# Fitting an antibody to a stress responsive alpha-beta barrel

How does an antibody grip a surface where acidic side chains, small hydrophobic groups and exposed backbone lie side by side? Covering the hydrophobic groups is favorable, but each polar group that loses its water needs a new partner. That is the problem posed by this site on a stress responsive alpha-beta barrel protein from Rhodobacterales.

Here is the target: MILHCVFCNFSDEARAVEQHAVLSELRDFALSIRRCMSAEFGPNRDFEQKTQDYSYGFVLQFKDKDALDEYAKHPTHMALAARLVDLCVGGADSILVYDLEVED

And here is our starting antibody Fv: VH: QVQLVQSGAEVKKPGASVKVSCKASGYTFTFYAIHWVRQAPGQGLEWMGYIFPALNLEKYAQNFQDRVTMTRDTSISTAYMELSRLRSDDTAVYYCARRDSGASKKLDSYWGQGTTVTVSS VL: DIVMSQSPSSLSASVGDRVTITCKSSQSVYHSRSGRNVFAWYQQKPGKSPKLLIYWGNKLQSGVPDRFSGSGSGTDFTLTISSLQPEDFATYYCQQFYRSSTFGQGTKLEIK

In silico complex, binder last:
Amino acid sequence: MILHCVFCNFSDEARAVEQHAVLSELRDFALSIRRCMSAEFGPNRDFEQKTQDYSYGFVLQFKDKDALDEYAKHPTHMALAARLVDLCVGGADSILVYDLEVED
Amino acid sequence: QVQLVQSGAEVKKPGASVKVSCKASGYTFTFYAIHWVRQAPGQGLEWMGYIFPALNLEKYAQNFQDRVTMTRDTSISTAYMELSRLRSDDTAVYYCARRDSGASKKLDSYWGQGTTVTVSS
Amino acid sequence: DIVMSQSPSSLSASVGDRVTITCKSSQSVYHSRSGRNVFAWYQQKPGKSPKLLIYWGNKLQSGVPDRFSGSGSGTDFTLTISSLQPEDFATYYCQQFYRSSTFGQGTKLEIK
Repeated sequence: MILHCVFCNFSDEARAVEQHAVLSELRDFALSIRRCMSAEFGPNRDFEQKTQDYSYGFVLQFKDKDALDEYAKHPTHMALAARLVDLCVGGADSILVYDLEVED
Repeated sequence: QVQLVQSGAEVKKPGASVKVSCKASGYTFTFYAIHWVRQAPGQGLEWMGYIFPALNLEKYAQNFQDRVTMTRDTSISTAYMELSRLRSDDTAVYYCARRDSGASKKLDSYWGQGTTVTVSS
Repeated sequence: DIVMSQSPSSLSASVGDRVTITCKSSQSVYHSRSGRNVFAWYQQKPGKSPKLLIYWGNKLQSGVPDRFSGSGSGTDFTLTISSLQPEDFATYYCQQFYRSSTFGQGTKLEIK
């Protein structure tokens, strides 16, 4: 299993409705990939006060790297991710990605 | 040991196009945007745009929107900037650059050596 | 695009002088959620690529002498060199990078 973890920092001008729209479309698209097992997104509560530069994140669970690659290379994902990046401070430089290999 | 190595100097005529390459090493190419910045002789820095290789996502400065194309080839970790319909005031040194992500406790920037493009008749 | 207006365009000063350079942006570059100004200062010497001096408006980059400091917020920013040294002969640029990026036009600092 691969957890594809993405963290971003929305600009002050990014309205909540626009943030939710792009994230919901990314979630719906990710779940359309047959070997995508789950998709969750939400605000970073930053309980330990260590990640103030990342206000939001999502976690996608893929069966394997081949499924992640299918998702990542898909034109629909690339267009949605471009919309997400446009809402972020620092553009593409502001996105943090972790790919965690986990057990079932 | 992040390195950005650019293609060599070019001489072009007005109306032509130029394509500058930027080969990245010492990091995973697809994870960071490559920015393009130019500097005309005796002039300041002018941001042209970036490409984010993982998404094939481009963002261009307004002044270049209609003449610039930024591309990449992930198989050879190389970004490209193509400027079309060249004119004499496009004579400049063209740099590629990469920044650390916003999550980093430092914001190091890494610059290519620059590519001199001369546009003359 | 956010316009960055830098002043002065050039100045001459002596070793030991205190020097200030200002930069104004056409829109705020303050990001309220992170509490950061998405703004940097660069130094460029002839024939060299730019060197980052200050990031987030006021944070000194590693390896940069502490005579350099940045201040300001939102739209108005200042770079200060507290005691000018001979190696500080250079051109200085401000940069915003909120969503796109723009540089100021530069300030050429000449040492007398």

Every structure is computed, and every gain, loss or neutral effect is an estimate rather than a measurement. Antibody residues carry the label VH or VL, and all others belong to the target. Numbering runs sequentially along each chain.

At the outset, CDR-H2 lies against helical residues A81, A82, V85 and A92, while CDR-H3 meets Y54, D93 and L96. The VL loops cover F10 through E13, Q52, D53, V89 and G90. We build each candidate from the best design so far, the parent, and judge it against that parent.

## The surface around A92 and D93

Our first candidate carries two swaps, VH A33F and VL S34N. In the parent, VH A33 of CDR-H1 only grazes A92 and D93, and VL S34 of CDR-L1 uses its backbone to hydrogen-bond with Q52.

The pair is predicted to be strongly deleterious, so we keep the starting design. No reliable pose emerges from which to read new contacts. A phenyl ring may be too large for the space the alanine occupies, but we cannot separate the two swaps.

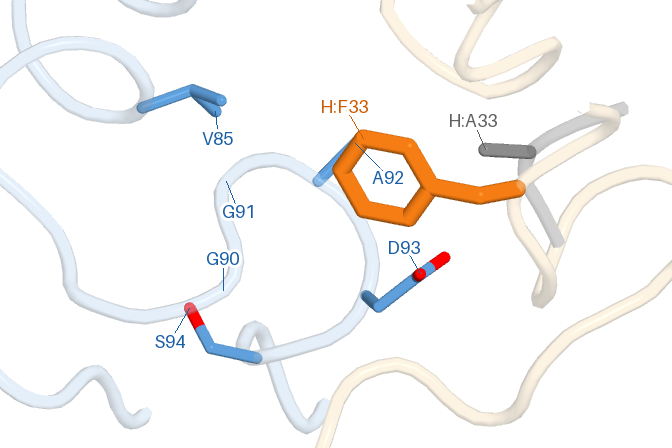
VH A33F is laid onto the parent's pose near A92 and D93, with the old side chain gray, the new one orange and target residues blue. Each close-up shows one of several predicted models, with close polar atoms joined by dashes; the text goes by what most predictions agree on, which may be fewer bonds.

Now take VH G102L, in CDR-H3. The glycine, which has no side chain to offer, makes a backbone-to-backbone hydrogen bond with D93.

This swap is predicted to improve binding, and the candidate becomes the parent. Leucine keeps the backbone bond and rests against V89, D93 and S94. The likely gain is extra buried surface at no cost to that polar contact.

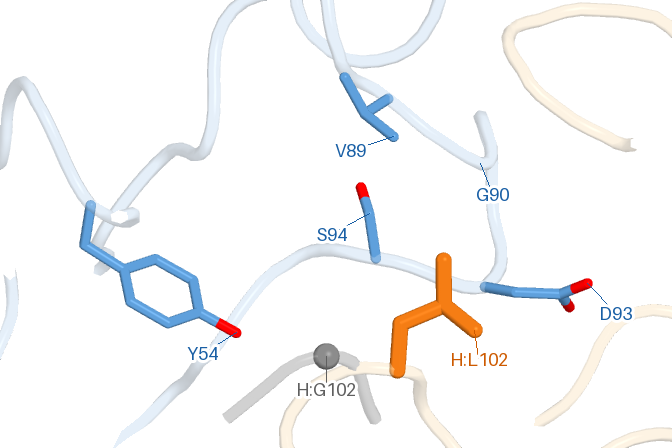
VH G102L is shown with Y54, V89, D93 and S94.

With the leucine in place, we try VH A33Y. The alanine it replaces makes only glancing contact with A92 and D93.

By the model, this candidate is far less likely to bind, and we leave it behind. Again the pose is uncertain, but now a single swap is responsible. Both aromatic results fit the idea that VH 33 sits in a tight space. A residue with few contacts does not necessarily have room to grow.

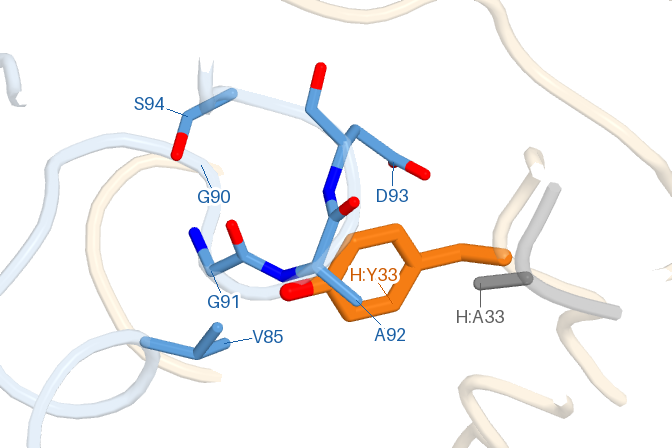
VH A33Y is overlaid on the parent's pose beside V85 and G90 through S94.

Next is VH F52T, in CDR-H2, where the phenylalanine lies against A92.

The swap is predicted to diminish binding, so phenylalanine stays. Threonine scarcely reaches A92. The target's alanine presents only a methyl group, and a broad ring probably covers it better than a short, partly polar side chain can.

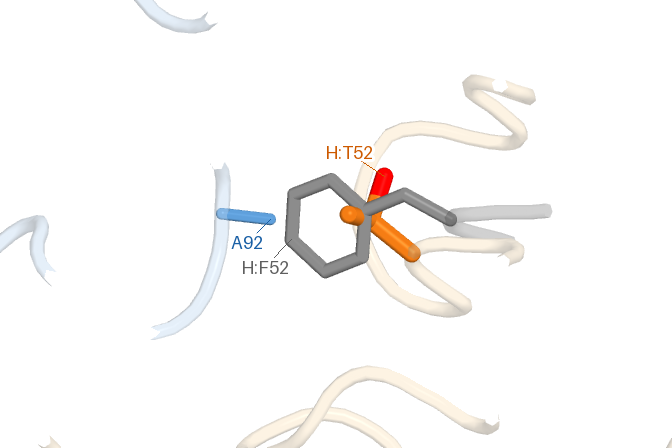
VH F52T appears next to A92.

This candidate combines VH S101N with VL S101W. The VH serine, in CDR-H3, brushes D93, S94 and I95, while the VL serine, in CDR-L3, has no consistent contact with the target.

Together they are predicted to stabilize the complex, and both enter the parent. The asparagine hydrogen-bonds to the backbone of D93 and I95 and sits against S94, whereas the tryptophan just reaches D93. Two contacts disappear: the bond from VH Y50 to the A92 backbone and the salt bridge from VL R36 to D53. An amide suits exposed backbone because it both donates and accepts hydrogen bonds, but this comparison alone cannot assign the credit.

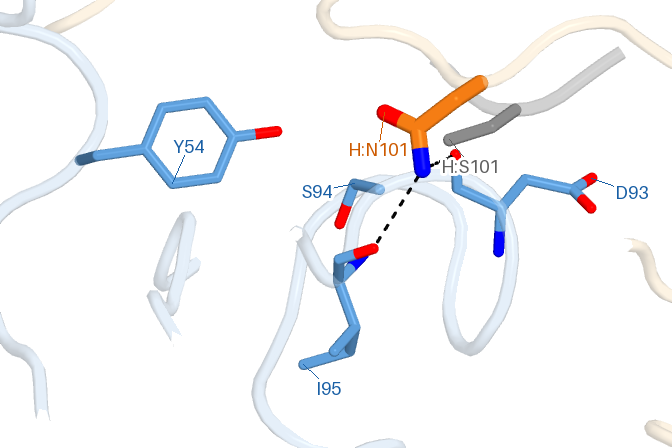
VH S101N is drawn with Y54, D93, S94 and I95.

## CDR-H3 and the helix carrying H77

What happens if we now make VH L102G? The leucine touches V89, D93 and S94 and shares a backbone hydrogen bond with D93.

Here the reversal is predicted to be neutral, and the parent keeps leucine. The glycine backbone bonds to Y54, and VH N101 loses its contacts with D93, S94 and I95. Meanwhile VH F31 settles against the target's L96 and Y98, and VH H35 against D93. These gains may offset the losses, which suggests that the value of leucine depends on its neighbors.

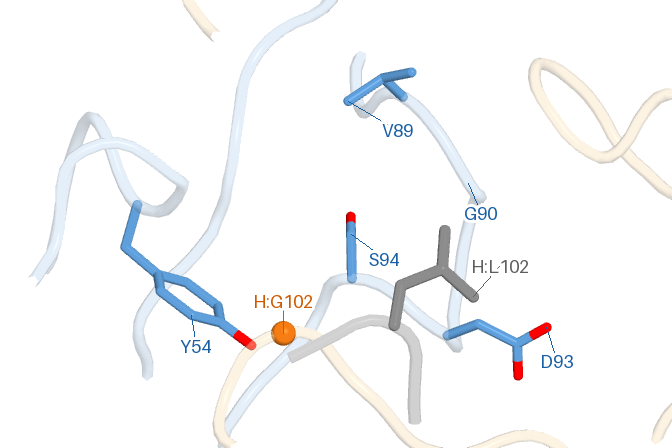
VH L102G is seen among Y54, V89, D93 and S94.

We move to CDR-H2 for VH L55K. In the parent, this leucine lightly touches H77, M78 and A81 on a target helix.

Lysine is predicted to impair binding and is not kept. It does lie against H77, but it gains no salt bridge. Plausibly, the charge loses some of its water without finding a partner.

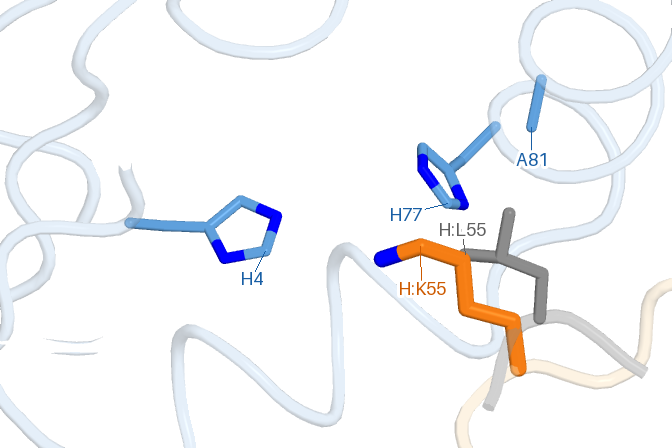
VH L55K is shown with H4, H77 and A81.

Back in CDR-H3, VH L102D puts an acid in place of the leucine that contacts V89, D93 and S94.

The model rates this candidate about as likely to bind as the parent, which stands. Aspartate hydrogen-bonds to N9 and S94, bonds to Y54 through its backbone, and presses against Y54 and S94. VH H35 and VH R99 gain contacts with D93, and the VL R36 salt bridge to D53 returns. However, VH N101 again lets go of D93 through I95. One network seems to replace another of similar worth.

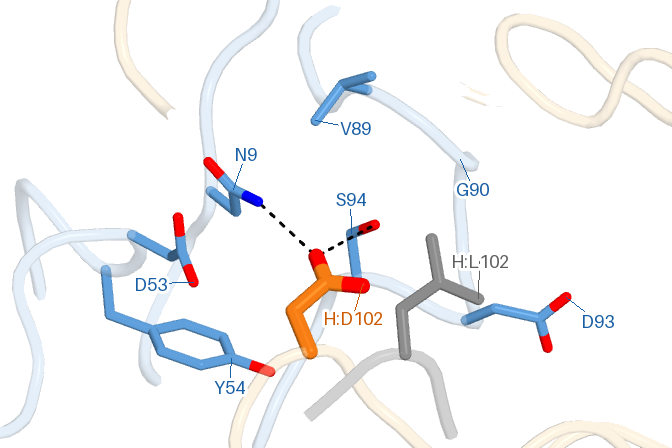
VH L102D is drawn amid N9, Y54, V89, D93 and S94.

One position earlier, we make VH N101V. The asparagine bonds to the backbone of D93 and I95 and rests on S94.

The predicted effect is neutral, and asparagine remains. Valine's side chain cannot form hydrogen bonds, but it nestles against S94 and L96. Nonpolar contact can apparently stand in for the amide's bonds here.

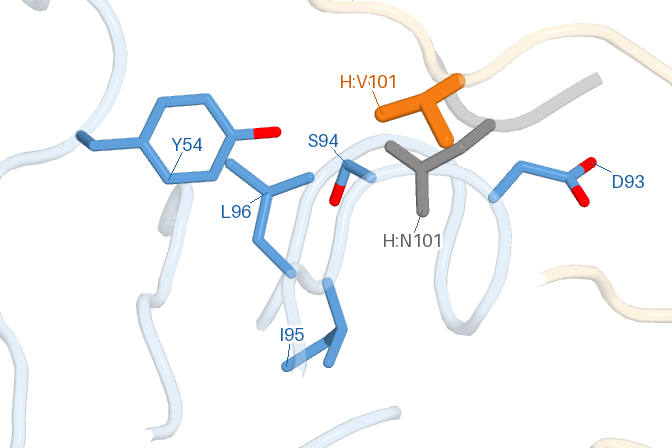
VH N101V appears beside Y54 and D93 through L96.

VH L55I exchanges the leucine that skims H77, M78 and A81 for its isomer.

Predicted binding is essentially unchanged, so the parent is too. Isoleucine leans on H77, and VH Y50 recovers its bond to the A92 backbone. Lysine also reaches H77, so the difference between those two swaps probably lies in keeping the side chain nonpolar.

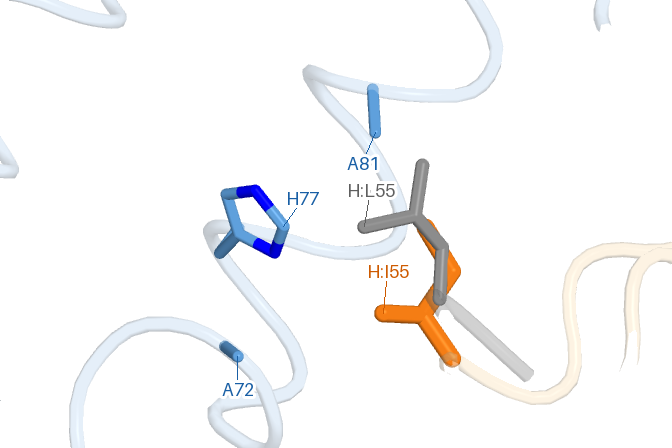
VH L55I is shown near A72, H77 and A81.

## From the V89 loop to the neighboring helices

Consider VH Y50F together with VL V38Y. The VH tyrosine sits against A92, and the VL valine, in CDR-L1, against V89.

This combination is predicted to be neutral, and neither swap goes forward. VH F50 still covers A92. VL Y38 hydrogen-bonds to N9 and contacts V89 and G90. Elsewhere, VH L102 reaches G90 and VL R36 regains its salt bridge, while VH N101 slips off S94. The added contacts bring no clear net gain, and opposing effects of the two swaps remain possible.

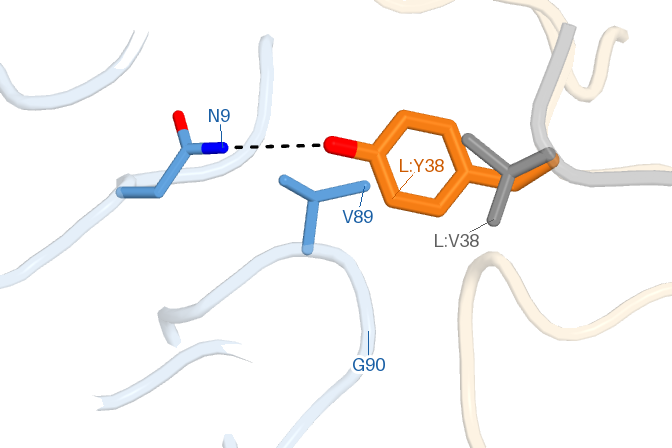
VL V38Y is drawn with N9, V89 and G90.

Now we pair VH L55N with VH N101G. The leucine grazes H77, M78 and A81, and the parent's asparagine holds S94 and the backbone of D93 and I95.

These swaps are predicted to destabilize the complex severely, and we drop them. VH N55 meets M78, but VH G101 hardly reaches D93, and VH L102 loses its contact with S94. Glycine removes a side chain and may loosen CDR-H3, although the polar residue at VH 55 could share the blame.

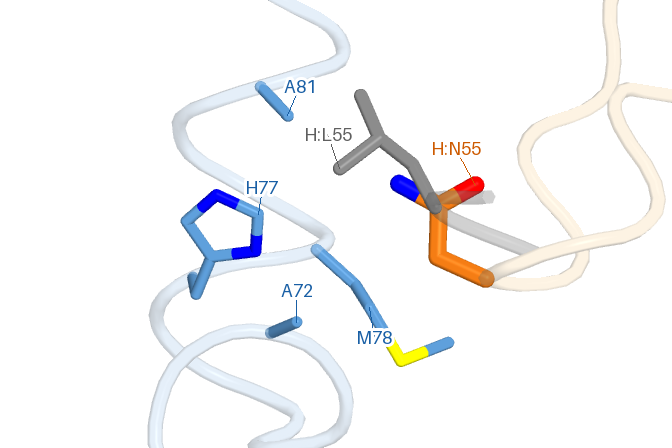
VH L55N appears with A72, H77, M78 and A81.

Another pairing joins VH Y50F to VH L55H. The tyrosine rests on A92, and the leucine is in loose contact with H77, M78 and A81.

The candidate is less likely to bind, by the model, so the parent holds. Phenylalanine keeps the A92 contact, and histidine lies against H77. Since VH Y50F also appears in a neutral pair, suspicion falls on the more polar histidine, though neither swap is tested alone.

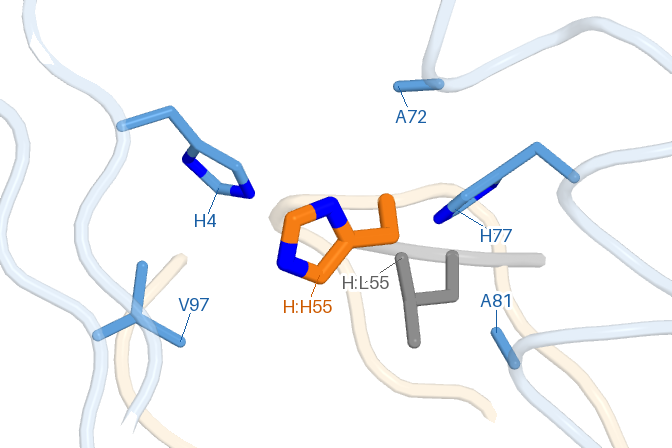
VH L55H is shown among H4, A72, H77, A81 and V97.

## Along D93 to V97

We return to CDR-H1 for VH A33G, removing the methyl group of an alanine that just brushes A92 and D93.

The swap is predicted to neither boost nor diminish binding, and alanine stays. Glycine retains a faint contact with D93, and VH Y50 bonds to the A92 backbone again. Set beside the aromatic swaps, this suggests that what matters at VH 33 is being small.

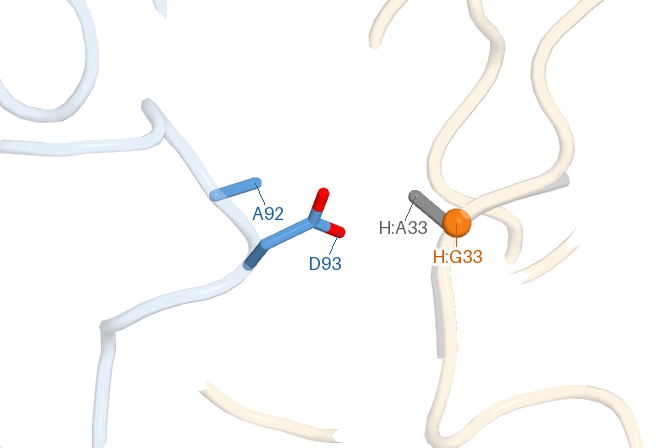
VH A33G is seen beside A92 and D93.

VH N101S restores the starting serine while leaving VL W101 in place. It replaces the asparagine that contacts S94 and bonds to the D93 and I95 backbone.

This reversal is predicted to be deleterious, so we keep asparagine. Serine only skims D93 and S94, and VL R33 loses a hydrogen bond to the Q52 backbone. We now have evidence that VH N101 contributes in its own right. Serine is probably too short for asparagine's bonds and too small for valine's packing.

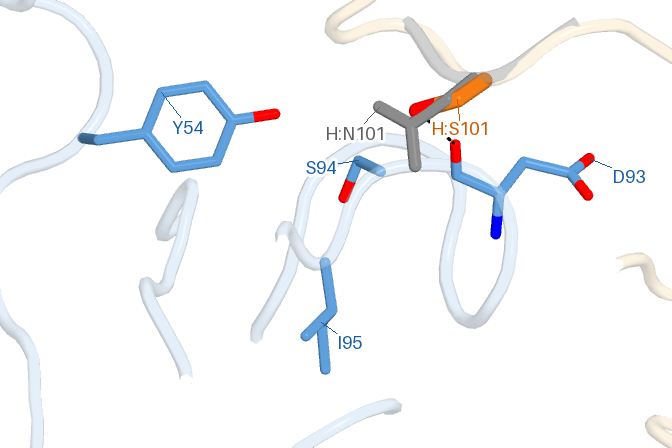
VH N101S is drawn near Y54, D93, S94 and I95.

Next comes VH F31Q, in CDR-H1. In the parent, this phenylalanine has no lasting contact with the target.

Glutamine is predicted to boost binding, and this candidate becomes the parent. The new side chain merely grazes V97, while VH A103 gains contact with D53. A polar residue may suit this edge better than an unpartnered ring, but the contacts do not clearly explain the gain.

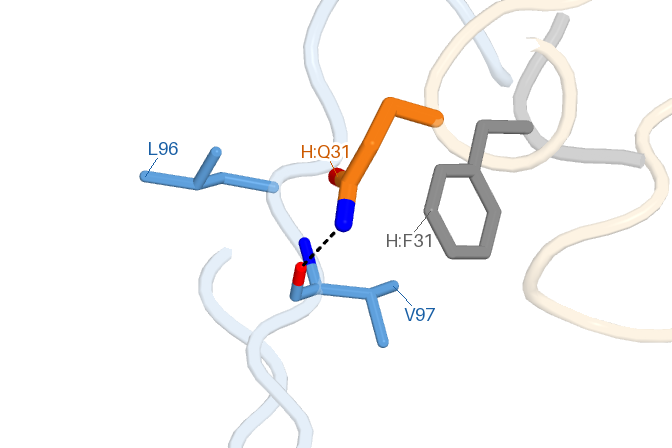
VH F31Q is shown with L96 and V97.

## The loop from N9 to D12

Here we combine VH Q31V with VL H31Y. The glutamine lightly touches V97. The histidine, in CDR-L1, bonds to the F10 backbone and lies against S11 and V89.

The pair is predicted to impair binding and is set aside. Tyrosine bonds to the backbone of N9, F10 and D53, and spreads over N9 through D12, D53 and V89. Valine finds no steady partner. Although VH A103 gains L96, VH F52 loses I95, and VH A54 and VH L55 both lose V97. Gains on the VL side may come at the expense of the fit of CDR-H2, but we cannot tell which swap is responsible.

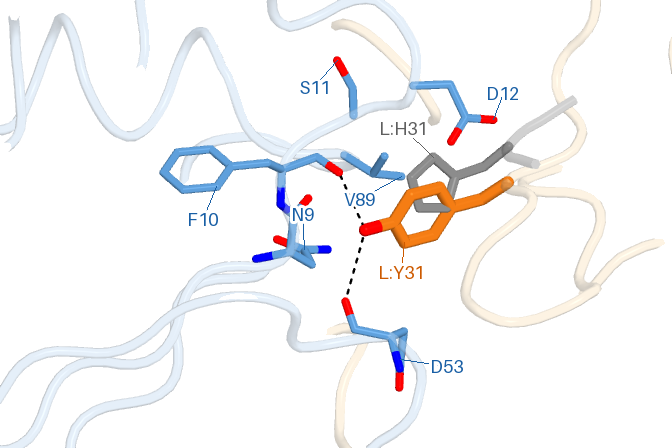
VL H31Y appears with N9 through D12, D53 and V89.

## The whole interface

The best design overall carries VH F31Q, VH S101N, VH G102L and VL S101W. By the model, it is far more likely to bind than the starting design, and its interface is predicted with confidence.

Its sequence is: VH: QVQLVQSGAEVKKPGASVKVSCKASGYTFTQYAIHWVRQAPGQGLEWMGYIFPALNLEKYAQNFQDRVTMTRDTSISTAYMELSRLRSDDTAVYYCARRDNLASKKLDSYWGQGTTVTVSS VL: DIVMSQSPSSLSASVGDRVTITCKSSQSVYHSRSGRNVFAWYQQKPGKSPKLLIYWGNKLQSGVPDRFSGSGSGTDFTLTISSLQPEDFATYYCQQFYRSWTFGQGTKLEIK

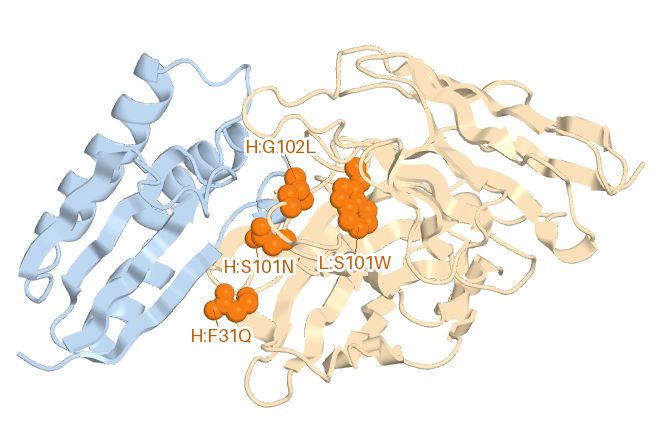
The final complex shows the target in pale blue and the antibody in pale orange, with side chains that differ from the start as orange spheres.

So what does this target want? At the center, the predictions favor a CDR-H3 that engages D93 through I95. At VH 101, that means asparagine to bond with the backbone, or valine to pack alongside. Leucine at VH 102 covers V89, D93 and S94, although glycine and aspartate do about as well once VH N101 and VL W101 are present. In the final model, VH H35 and VL W101 both hydrogen-bond to D93.

Around that center, the predictions favor an aromatic ring at VH 52 over A92, leucine or isoleucine at VH 55, alanine or glycine at VH 33, and glutamine over phenylalanine at VH 31. VL H31 holds the F10 backbone. Other modelled supports go untested: VH L57 against A82 and V85, the salt bridge from VH K59 to D86, and the bonds from VL S32 and VL Y98 to the acidic D12 and E13 loop.

The predictions argue against aromatic bulk at VH 33, a short side chain at VH 52, positive charge at VH 55, and serine or probably glycine at VH 101. They also caution against chasing contacts for their own sake, because a gain in one loop can come with a loss in another.